The target is the chromosome partitioning protein ParA from Myxococcia.

Target sequence: MPRQQLSDALQALHQELESAQEIAADDRQALLQAAKEIQEALSRSEDERERAEEETLGQRVSSLIEELETSHPRFAETLRSVSEALSNLGI

Starting antibody Fv, numbered sequentially along each chain: VH: QVQLQQSGPGLVKPSQTLSLTCTVAGGSVSARYSAWSWIRQPAGKGLEWIGRIDSDGSTNYNPSLKSRVTISVDTSKNQFSLRLSSVTAEDTAVYYCARHGGLIGGYNYYMDVWGKGTTVTVSS VL: AIRMTQSPSSLSASVGDRVTITCQASQDVWYFLNWYQQKPGKAPKLLIYVADVLHTGVPSRFSGSGFGTDFTFTISSLQPEDIATYYCQQTRFSPSTFGQGTKLEIK

Co-folded model of the target and the binder:
């Protein structure tokens, strides 16, 4: 269930990125980098995940929520789903 | 640990249907984070993606082949298969099956396990 | 379909050389760009996914970079076993498409 929750949240994040028309280039790049790190984490085995920098991923997602919740509330909503799923995986 | 074992005929006559099967060993064809593709390569040429089937049974085909392609899964045999109808000499190639790793978000379809390939010749 | 153009189509280099291959997509593929190695008579082997992440077990002399439309694949110090054809692949758009390949030979 937790891996599927993160997979669904990542799919939602990609869909928001596809439909976004007015996002600053730096914000778009930060969101794509976060999405890439989520995909990498989902691709790893449990043993390989013990060496990942997953704690910094959770912090980056939280920072993006704070940066975007006023200007891009849909992205912030999607990122909260990502954050919840990461927490459920112990990330 | 997952391995793919290909089977099927190496010689097919024009206008017939090419039918190839890929058996999954060391894993399940129904695994949630996996998808399964067919790719072909004419001799001395590059790779052409034919299509993919996801774990939920949904398919995505190369439009250049779409009307002639069917990809299917047989969960009881742990296999996925390719049917390519109405073949011509242009369909002569090495055919590969592959597993996609990291299937998340509908975009990241890298192929981390490949079959050894089946050489298919379409000739009278 | 998205056209993927690799440069060069072929090259020869000496053991120890730094080798660089480029891949250009006809549209923005974000980071959904993979690199494969294919030795003669063998199936392709995944080296790099999502532009710059090494697949498990791939030697660290291989690397990738890029985002959007322009991508680079590098072998930092060419080894004899690196004789192969190298392919890029985009996976953002269906149909997924490969570059035409870069054939690498050792002098």
């Amino acid at each position: 269930m937790p891996r599927q929750q993160l997979s669904d949240a990542l799919q939602a994040l990609h869909q928001e990125l596809e439909s976004a028309q007015e996002i600053a280039a730096d914000d778009r790049q930060a969101l794509l980098q976060a999405a890439k790190e989520i995909q990498e984490a989902l691709s790893r085995s449990e043993d390989e995940r013990e060496r990942a920098e997953e704690e910094t991923l959770g912090q980056r997602v939280s920072s993006l929520i704070e940066e975007l919740e006023t200007s891009h509330p849909r992205f912030a909503e999607t990122l909260r789903s990502v954050s919840e799923a990461l927490s459920n995986l112990g990330i | 640990q997952v391995q793919l074992q290909q089977s099927g005929p190496g010689l097919v006559k024009p206008s017939q249907t090419l039918s190839l099967t890929c058996t999954v060993a060391g894993g399940s064809v129904s695994a949630r984070y996996s998808a399964w593709s067919w790719i072909r390569q004419p001799a001395g040429k590059g790779l052409e993606w034919i299509g993919r089937i996801d774990s939920d049974g949904s398919t995505n085909y190369n439009p250049s082949l779409k009307s002639r392609v069917t990809i299917s899964v047989d969960t009881s045999k742990n296999q996925f298969s390719l049917r390519l109808s109405s073949v011509t000499a242009e369909d002569t190639a090495v055919y590969y099956c592959a597993r996609h790793g990291g299937l998340i978000g509908g975009y990241n379809y890298y192929m981390d396990v490949w079959g050894k390939g089946t050489t298919v010749t379409v000739s009278s | 379909a998205i056209r993927m153009t690799q440069s060069p189509s072929s090259l020869s280099a000496s053991v120890g050389d730094r080798v660089t291959i480029t891949c250009q997509a006809s549209q923005d593929v974000w980071y959904f760009l993979n690199w494969y190695q294919q030795k003669p008579g063998k199936a392709p082997k995944l080296l790099i996914y999502v532009a710059d992440v090494l697949h498990t077990g791939v030697p660290s002399r291989f690397s990738g970079s890029g985002f959007g439309t322009d991508f680079t694949f590098t072998i930092s110090s060419l080894q004899p076993e690196d004789i192969a054809t190298y392919y890029c692949q985009q996976t953002r758009f269906s149909p997924s498409t490969f570059g035409q390949g870069t054939k690498l030979e050792i002098k």

All structures and effects on binding come from computational prediction, not measurement.

The first design is VL Val53Ala, in CDR-L2, where the valine rests against target Glu40. Against the starting antibody, the predicted advantage goes to the variant, which becomes the working design. Alanine still reaches Glu40, VL Val50 now meets it too, and VH Tyr33 gains a hydrogen bond to target Gln4. The smaller side chain may let the loop settle closer to the helix.

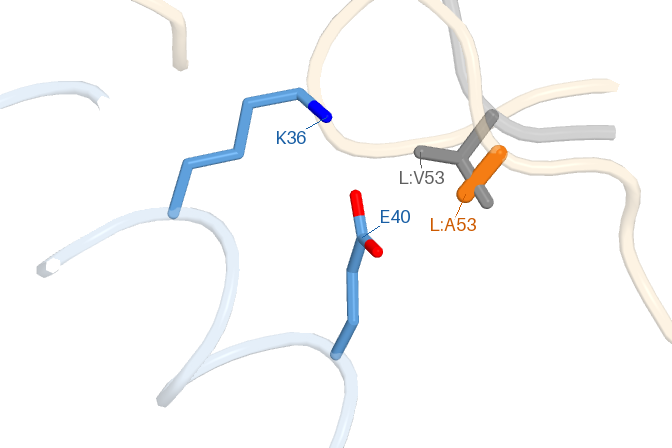
VL Val53Ala beside target Lys36 and Glu40, with the old side chain gray, the new one orange and target residues blue. The close-ups each come from a single predicted structure, whose polar contacts are dashed; a bond that most other predictions lack is treated as absent in the text.

Next comes VH Gly106Lys + Tyr109Pro, at CDR-H3 positions with no steady hold on the target. The predicted binding outlook is positive, and both changes are kept. Neither new residue makes a lasting contact in this model. Removing a glycine and adding a proline could stiffen the loop, but the contacts do not explain the gain.

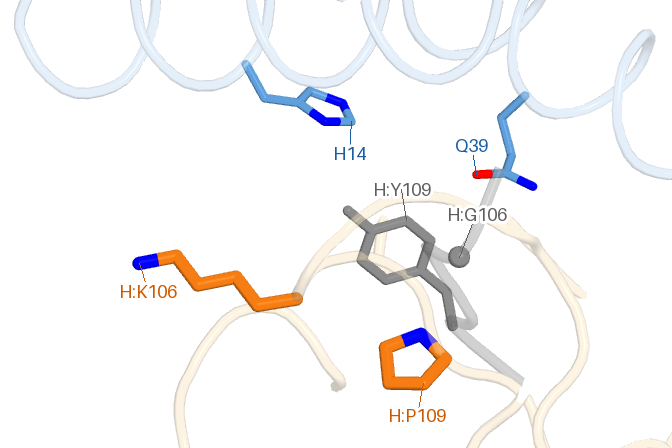
VH Gly106Lys + Tyr109Pro, with target His14 and Gln39.

In VH Arg32Tyr + VL Val50Asp, the CDR-H1 arginine only grazes target Gln4, while the CDR-L2 valine lies against target Lys36, Gln39 and Glu40. The pair is predicted to compromise affinity severely, and the variant cannot be placed reliably on the target. A carboxylate crowded against Glu40 is a plausible cause, though the tyrosine may contribute.

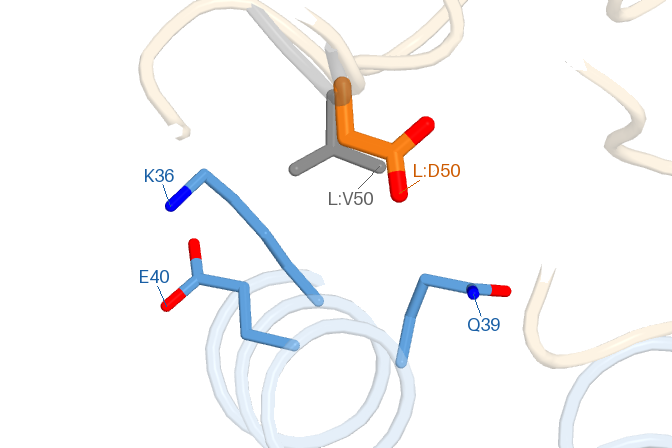
VL Val50Asp laid onto the earlier design's pose, with target Lys36, Gln39 and Glu40.

The binder is next altered by VH Asp56Ser + Ile104Ser. The CDR-H2 aspartate has no stable partner, and the CDR-H3 isoleucine touches target Leu10. The modelled grip tightens, so both changes enter the working design. Neither serine holds the target, but VH Tyr33 now leans on and hydrogen-bonds to target Asp8, and VH Leu103 reaches target Arg3. Shedding the isoleucine's bulk may let its neighbours seat better, although the two changes cannot be separated.

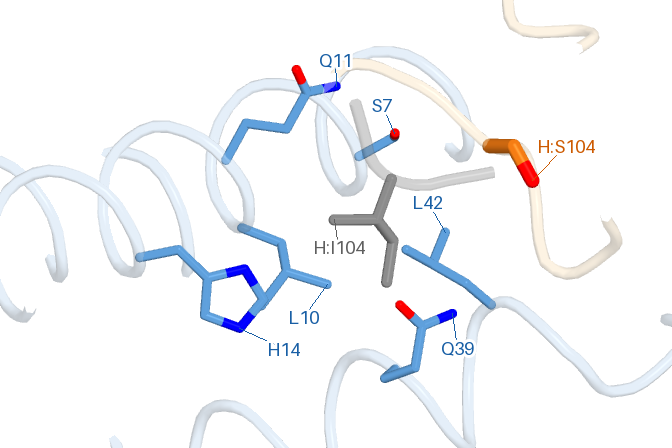
VH Ile104Ser, with target residues including Ser7, Leu10 and Gln11.

VH Tyr107Trp + VL Tyr49Lys replaces a CDR-H3 ring lying on target His14 and a framework ring lying on target Glu40 and Ser43. The variant loses much of its predicted affinity. Tryptophan spreads over His14, Gln15 and Glu18, but lysine merely brushes Ser43 and forms no salt bridge with Glu40. VL Val50 loses target Lys36 and Gln39, and VL Tyr31 trades target Leu32 for Gln39. Either the larger ring or the loss of the flat framework side chain may unseat VL.

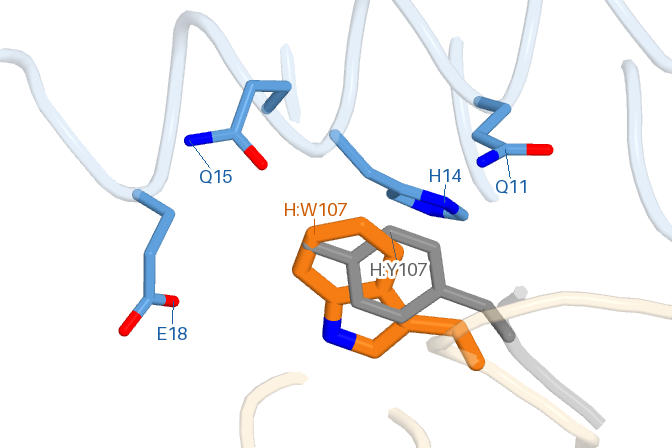
VH Tyr107Trp, with target Gln11, His14, Gln15 and Glu18.

VH Tyr107Ile + VL Tyr31Phe changes two neighbours of target His14. The VH tyrosine rests on it, while the CDR-L1 tyrosine hydrogen-bonds to it and covers target Leu32, Ala35 and Lys36. The computed verdict is sharply reduced binding, with no trustworthy bound arrangement. Phenylalanine lacks the hydroxyl for that bond and isoleucine lacks a ring, so either could be responsible.

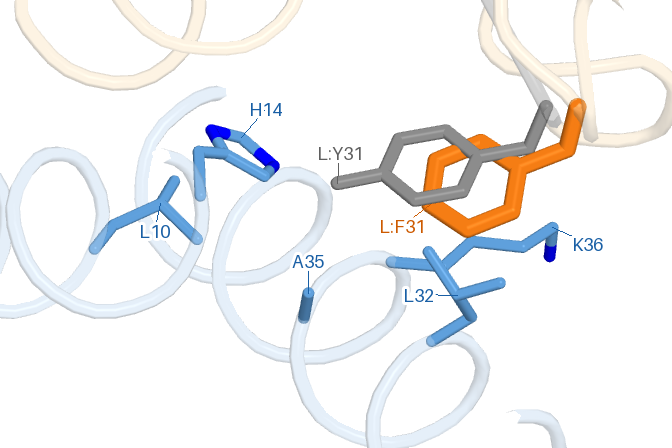
VL Tyr31Phe laid onto the earlier design's pose, with target His14, Leu32, Ala35 and Lys36.

In VH Gly102Pro + Tyr107Phe, the CDR-H3 glycine has a backbone hydrogen bond to target Gln39, and the tyrosine sits on target His14. The predicted advantage stays with the working design. Phenylalanine keeps His14, whereas proline meets target Leu42 and Ser43 instead of bonding to Gln39. VH Tyr33 also loses target Asp8, and VH Leu103 loses target Arg3. Proline has no amide hydrogen and restricts the backbone, which makes it the likelier cause.

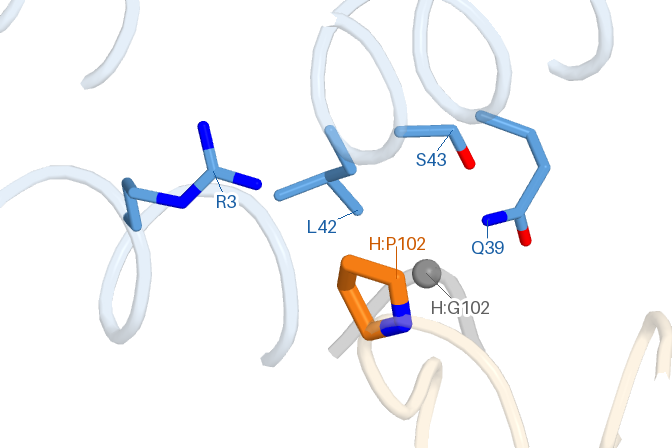
VH Gly102Pro, with target Arg3, Gln39, Leu42 and Ser43.

VL Trp30Phe alters the CDR-L1 residue that covers target Leu17, Glu18 and Leu32. The predicted outlook is strongly negative, and no dependable complex emerges. This change stands alone, so the loss belongs to this position. The broad indole probably spans leucines on both target helices in a way that a smaller ring cannot.

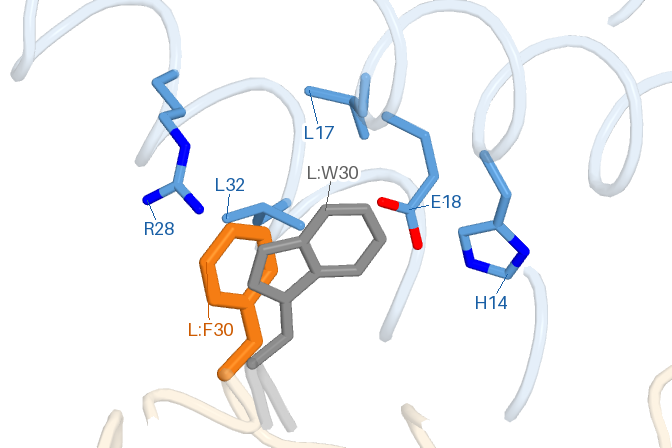
VL Trp30Phe laid onto the earlier design's pose, with target Leu17, Glu18 and Leu32.

VH Tyr33Arg + Gly102Pro replaces the CDR-H1 tyrosine that touches target Gln4 and bonds to Asp8, along with the glycine bonded to target Gln39. The pair compromises predicted affinity. Arginine keeps Gln4, hydrogen-bonds to target Ser7 and forms a salt bridge with Asp8. Proline touches target Ser43 but again lacks the Gln39 bond, and VH Leu103 again leaves target Arg3. The repeated pattern points toward proline, without clearing arginine.

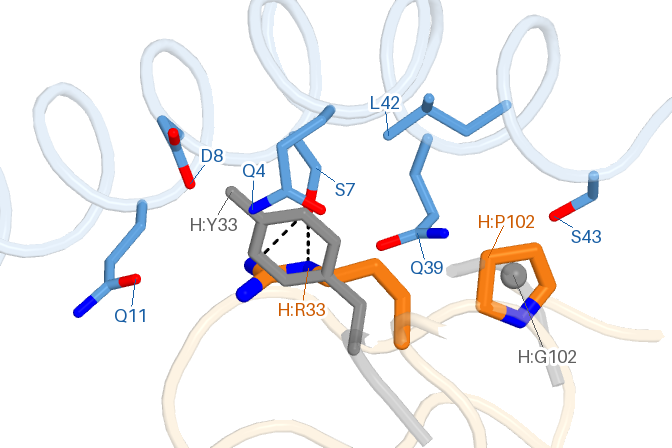
VH Tyr33Arg + Gly102Pro, with target residues including Ser7, Asp8, Gln39 and Ser43.

The binder is then altered by VH Arg32Glu + Tyr110Phe. The arginine skims target Met1 and Gln4, and the CDR-H3 tyrosine both touches and hydrogen-bonds to target Ser43. The predicted grip is tightened, and both changes are carried forward. Glutamate finds no steady partner, while phenylalanine stays on Ser43 without the bond. That hydroxyl appears dispensable, and removing positive charge near the target's N-terminus and Arg3 may help, but the contacts leave the gain unexplained.

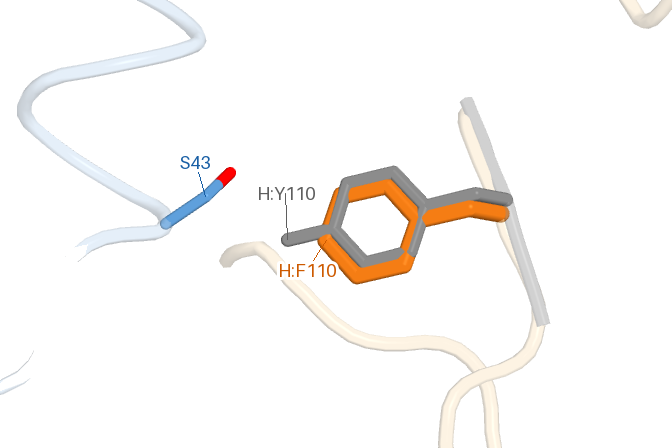
VH Tyr110Phe beside target Ser43.

VH Gly102Asn + VL Tyr31Asp changes the glycine bonded to target Gln39 and the tyrosine linking target His14 with Leu32, Ala35 and Lys36. The variant is expected to lose affinity heavily, and its placement is uncertain. Aspartate is probably too short and polar to replace a ring over Leu32 and Ala35, and asparagine may crowd a spot suited to glycine.

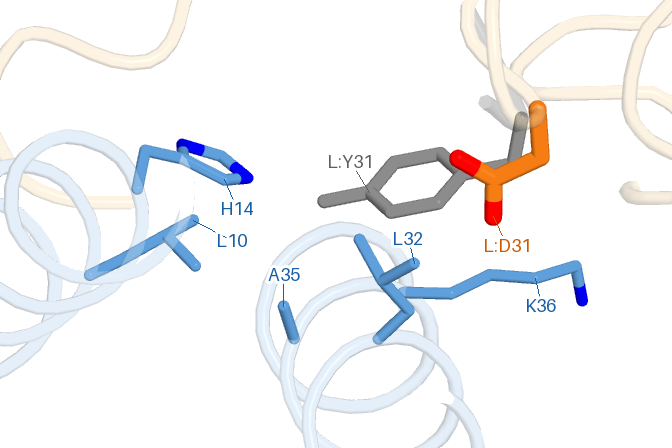
VL Tyr31Asp laid onto the earlier design's pose, with target His14, Leu32, Ala35 and Lys36.

VH Ser55Asp + Gly57Arg involves CDR-H2 residues that make no consistent target contact. The modelled verdict is reduced binding. The new residues also stay clear of the target, yet the backbone bonds from VH Gly102 to target Gln39 and from VH Lys106 to target Gln11 disappear. This suggests an indirect disturbance of CDR-H3.

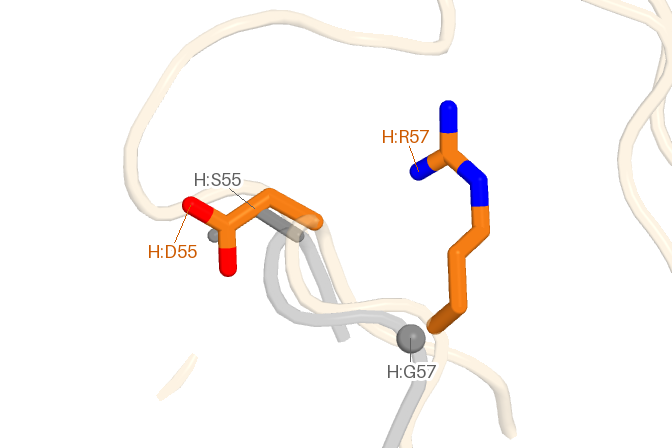
VH Ser55Asp + Gly57Arg, with no target residue close enough to be drawn.

In VH Phe110Tyr + VL Asp52Asn, the phenylalanine rests on target Ser43, and the CDR-L2 aspartate forms a salt bridge with target Lys36 while sitting near the like-charged Glu40. The working design has a large predicted advantage, and the variant has no convincing bound position. Earlier designs bound in the models with VH Tyr110, so suspicion falls on asparagine. The salt bridge seems to be worth more than any relief from repulsion.

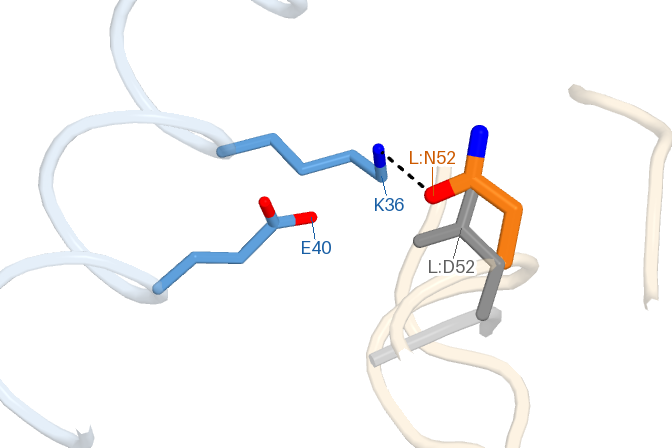
VL Asp52Asn, with target Lys36 and Glu40.

VL Tyr31Gln + Thr56Asn replaces the tyrosine spanning target His14, Leu32, Ala35 and Lys36, and a CDR-L2 threonine that touches and hydrogen-bonds to target Glu48. The computed outlook is strongly negative, with the docking left in doubt. Glutamine can hydrogen-bond but offers no aromatic face. Every replacement of VL Tyr31 accompanies a large loss, suggesting that both ring and hydroxyl matter, though each comes with a second change.

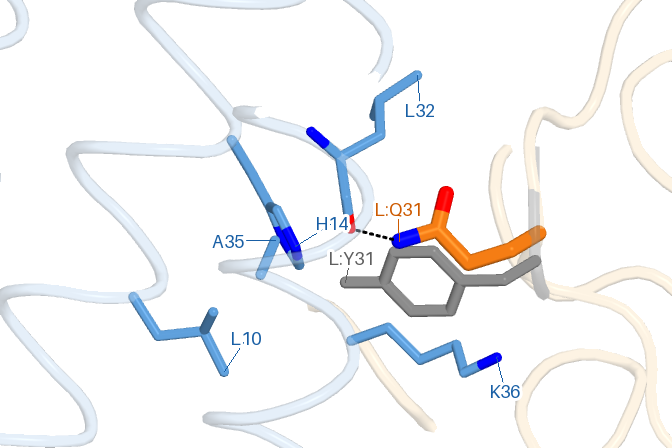
VL Tyr31Gln, with target Leu10, His14, Leu32, Ala35 and Lys36.

VH Tyr33Asp + Tyr107Leu removes two rings. The first lies along target Gln4, Ser7 and Asp8, bonding to Asp8. The second now covers target His14 and Glu18, bonding to Glu18 and, through its backbone, to Gln11. The pair is predicted to compromise affinity. Aspartate only skims Gln4, perhaps repelled by Asp8, and leucine shifts to target Leu10 and Gln11. CDR-H3 gains contact with target Leu42 but loses Arg3 and Gln39, as though the loop has slipped.

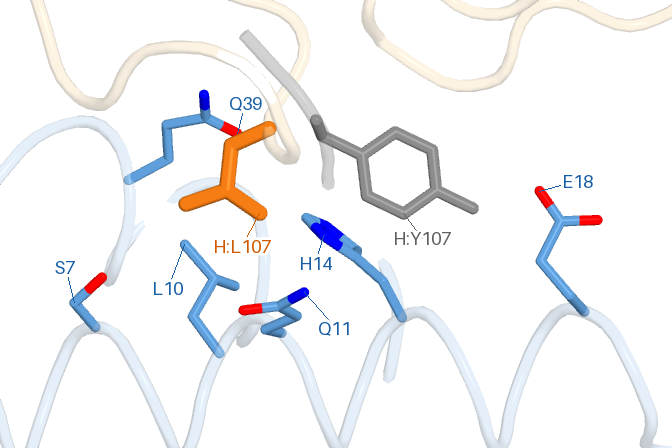
VH Tyr33Asp + Tyr107Leu is shown at position 107, with target Leu10, Gln11, His14 and Glu18.

The binder is altered by VH Tyr107Phe alone, at the tyrosine that bonds to target Gln11 and Glu18 and covers His14. The predicted grip is about the same, and the working design keeps its tyrosine. Phenylalanine lies against Gln11 and His14 without either hydrogen bond. The ring thus seems to matter more than the hydroxyl, which supports attributing the earlier VH Gly102Pro + Tyr107Phe loss to proline.

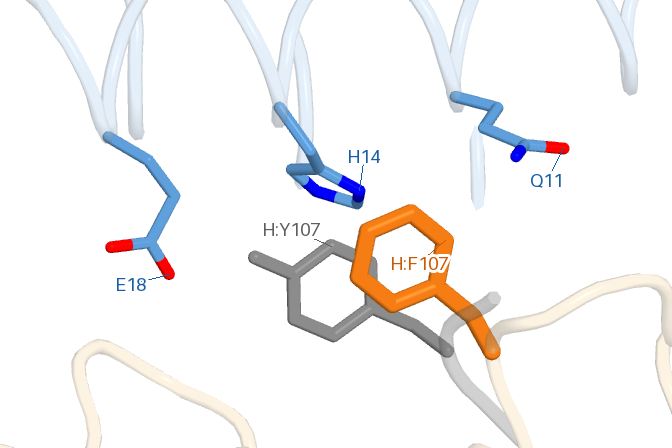
VH Tyr107Phe, with target Gln11, His14 and Glu18.

The best design carries VH Arg32Glu + Asp56Ser + Ile104Ser + Gly106Lys + Tyr109Pro + Tyr110Phe and VL Val53Ala. It has a confidently modelled interface and is predicted to bind far better than the starting antibody.

Final sequence: VH: QVQLQQSGPGLVKPSQTLSLTCTVAGGSVSAEYSAWSWIRQPAGKGLEWIGRIDSSGSTNYNPSLKSRVTISVDTSKNQFSLRLSSVTAEDTAVYYCARHGGLSGKYNPFMDVWGKGTTVTVSS VL: AIRMTQSPSSLSASVGDRVTITCQASQDVWYFLNWYQQKPGKAPKLLIYVADALHTGVPSRFSGSGFGTDFTFTISSLQPEDIATYYCQQTRFSPSTFGQGTKLEIK

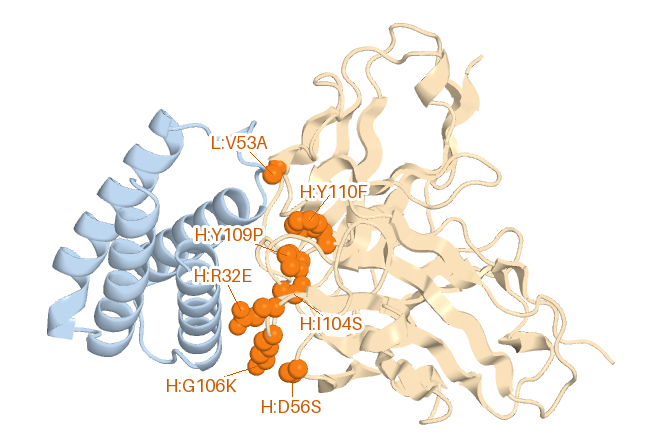
The whole final complex, with the target pale blue, the binder pale orange and side chains that differ from the start as orange spheres.

The predictions favor a binder that lays aromatic rings across the target's helices. The clearest preference is for tryptophan at VL 30, over target Leu17 and Leu32. Tyrosine is favored at VL 31 to bond with target His14, and either tyrosine or phenylalanine suits VH 107 beside it. Paired changes also support keeping VH Tyr33 at target Asp8, VL Tyr49 at target Glu40 and Ser43, and a flexible VH Gly102 at target Gln39.

Around target Lys36 and Glu40, the predictions favor the VL Asp52 salt bridge, flanked by small nonpolar residues at VL 50 and 53. The best design also pairs serine at VH 104 with phenylalanine at VH 110. The things to avoid are a smaller ring at VL 30 and, less certainly, any replacement of VL Tyr31, proline at VH 102, loss of the charge at VL 52, and added acids facing target Asp8 or Glu40.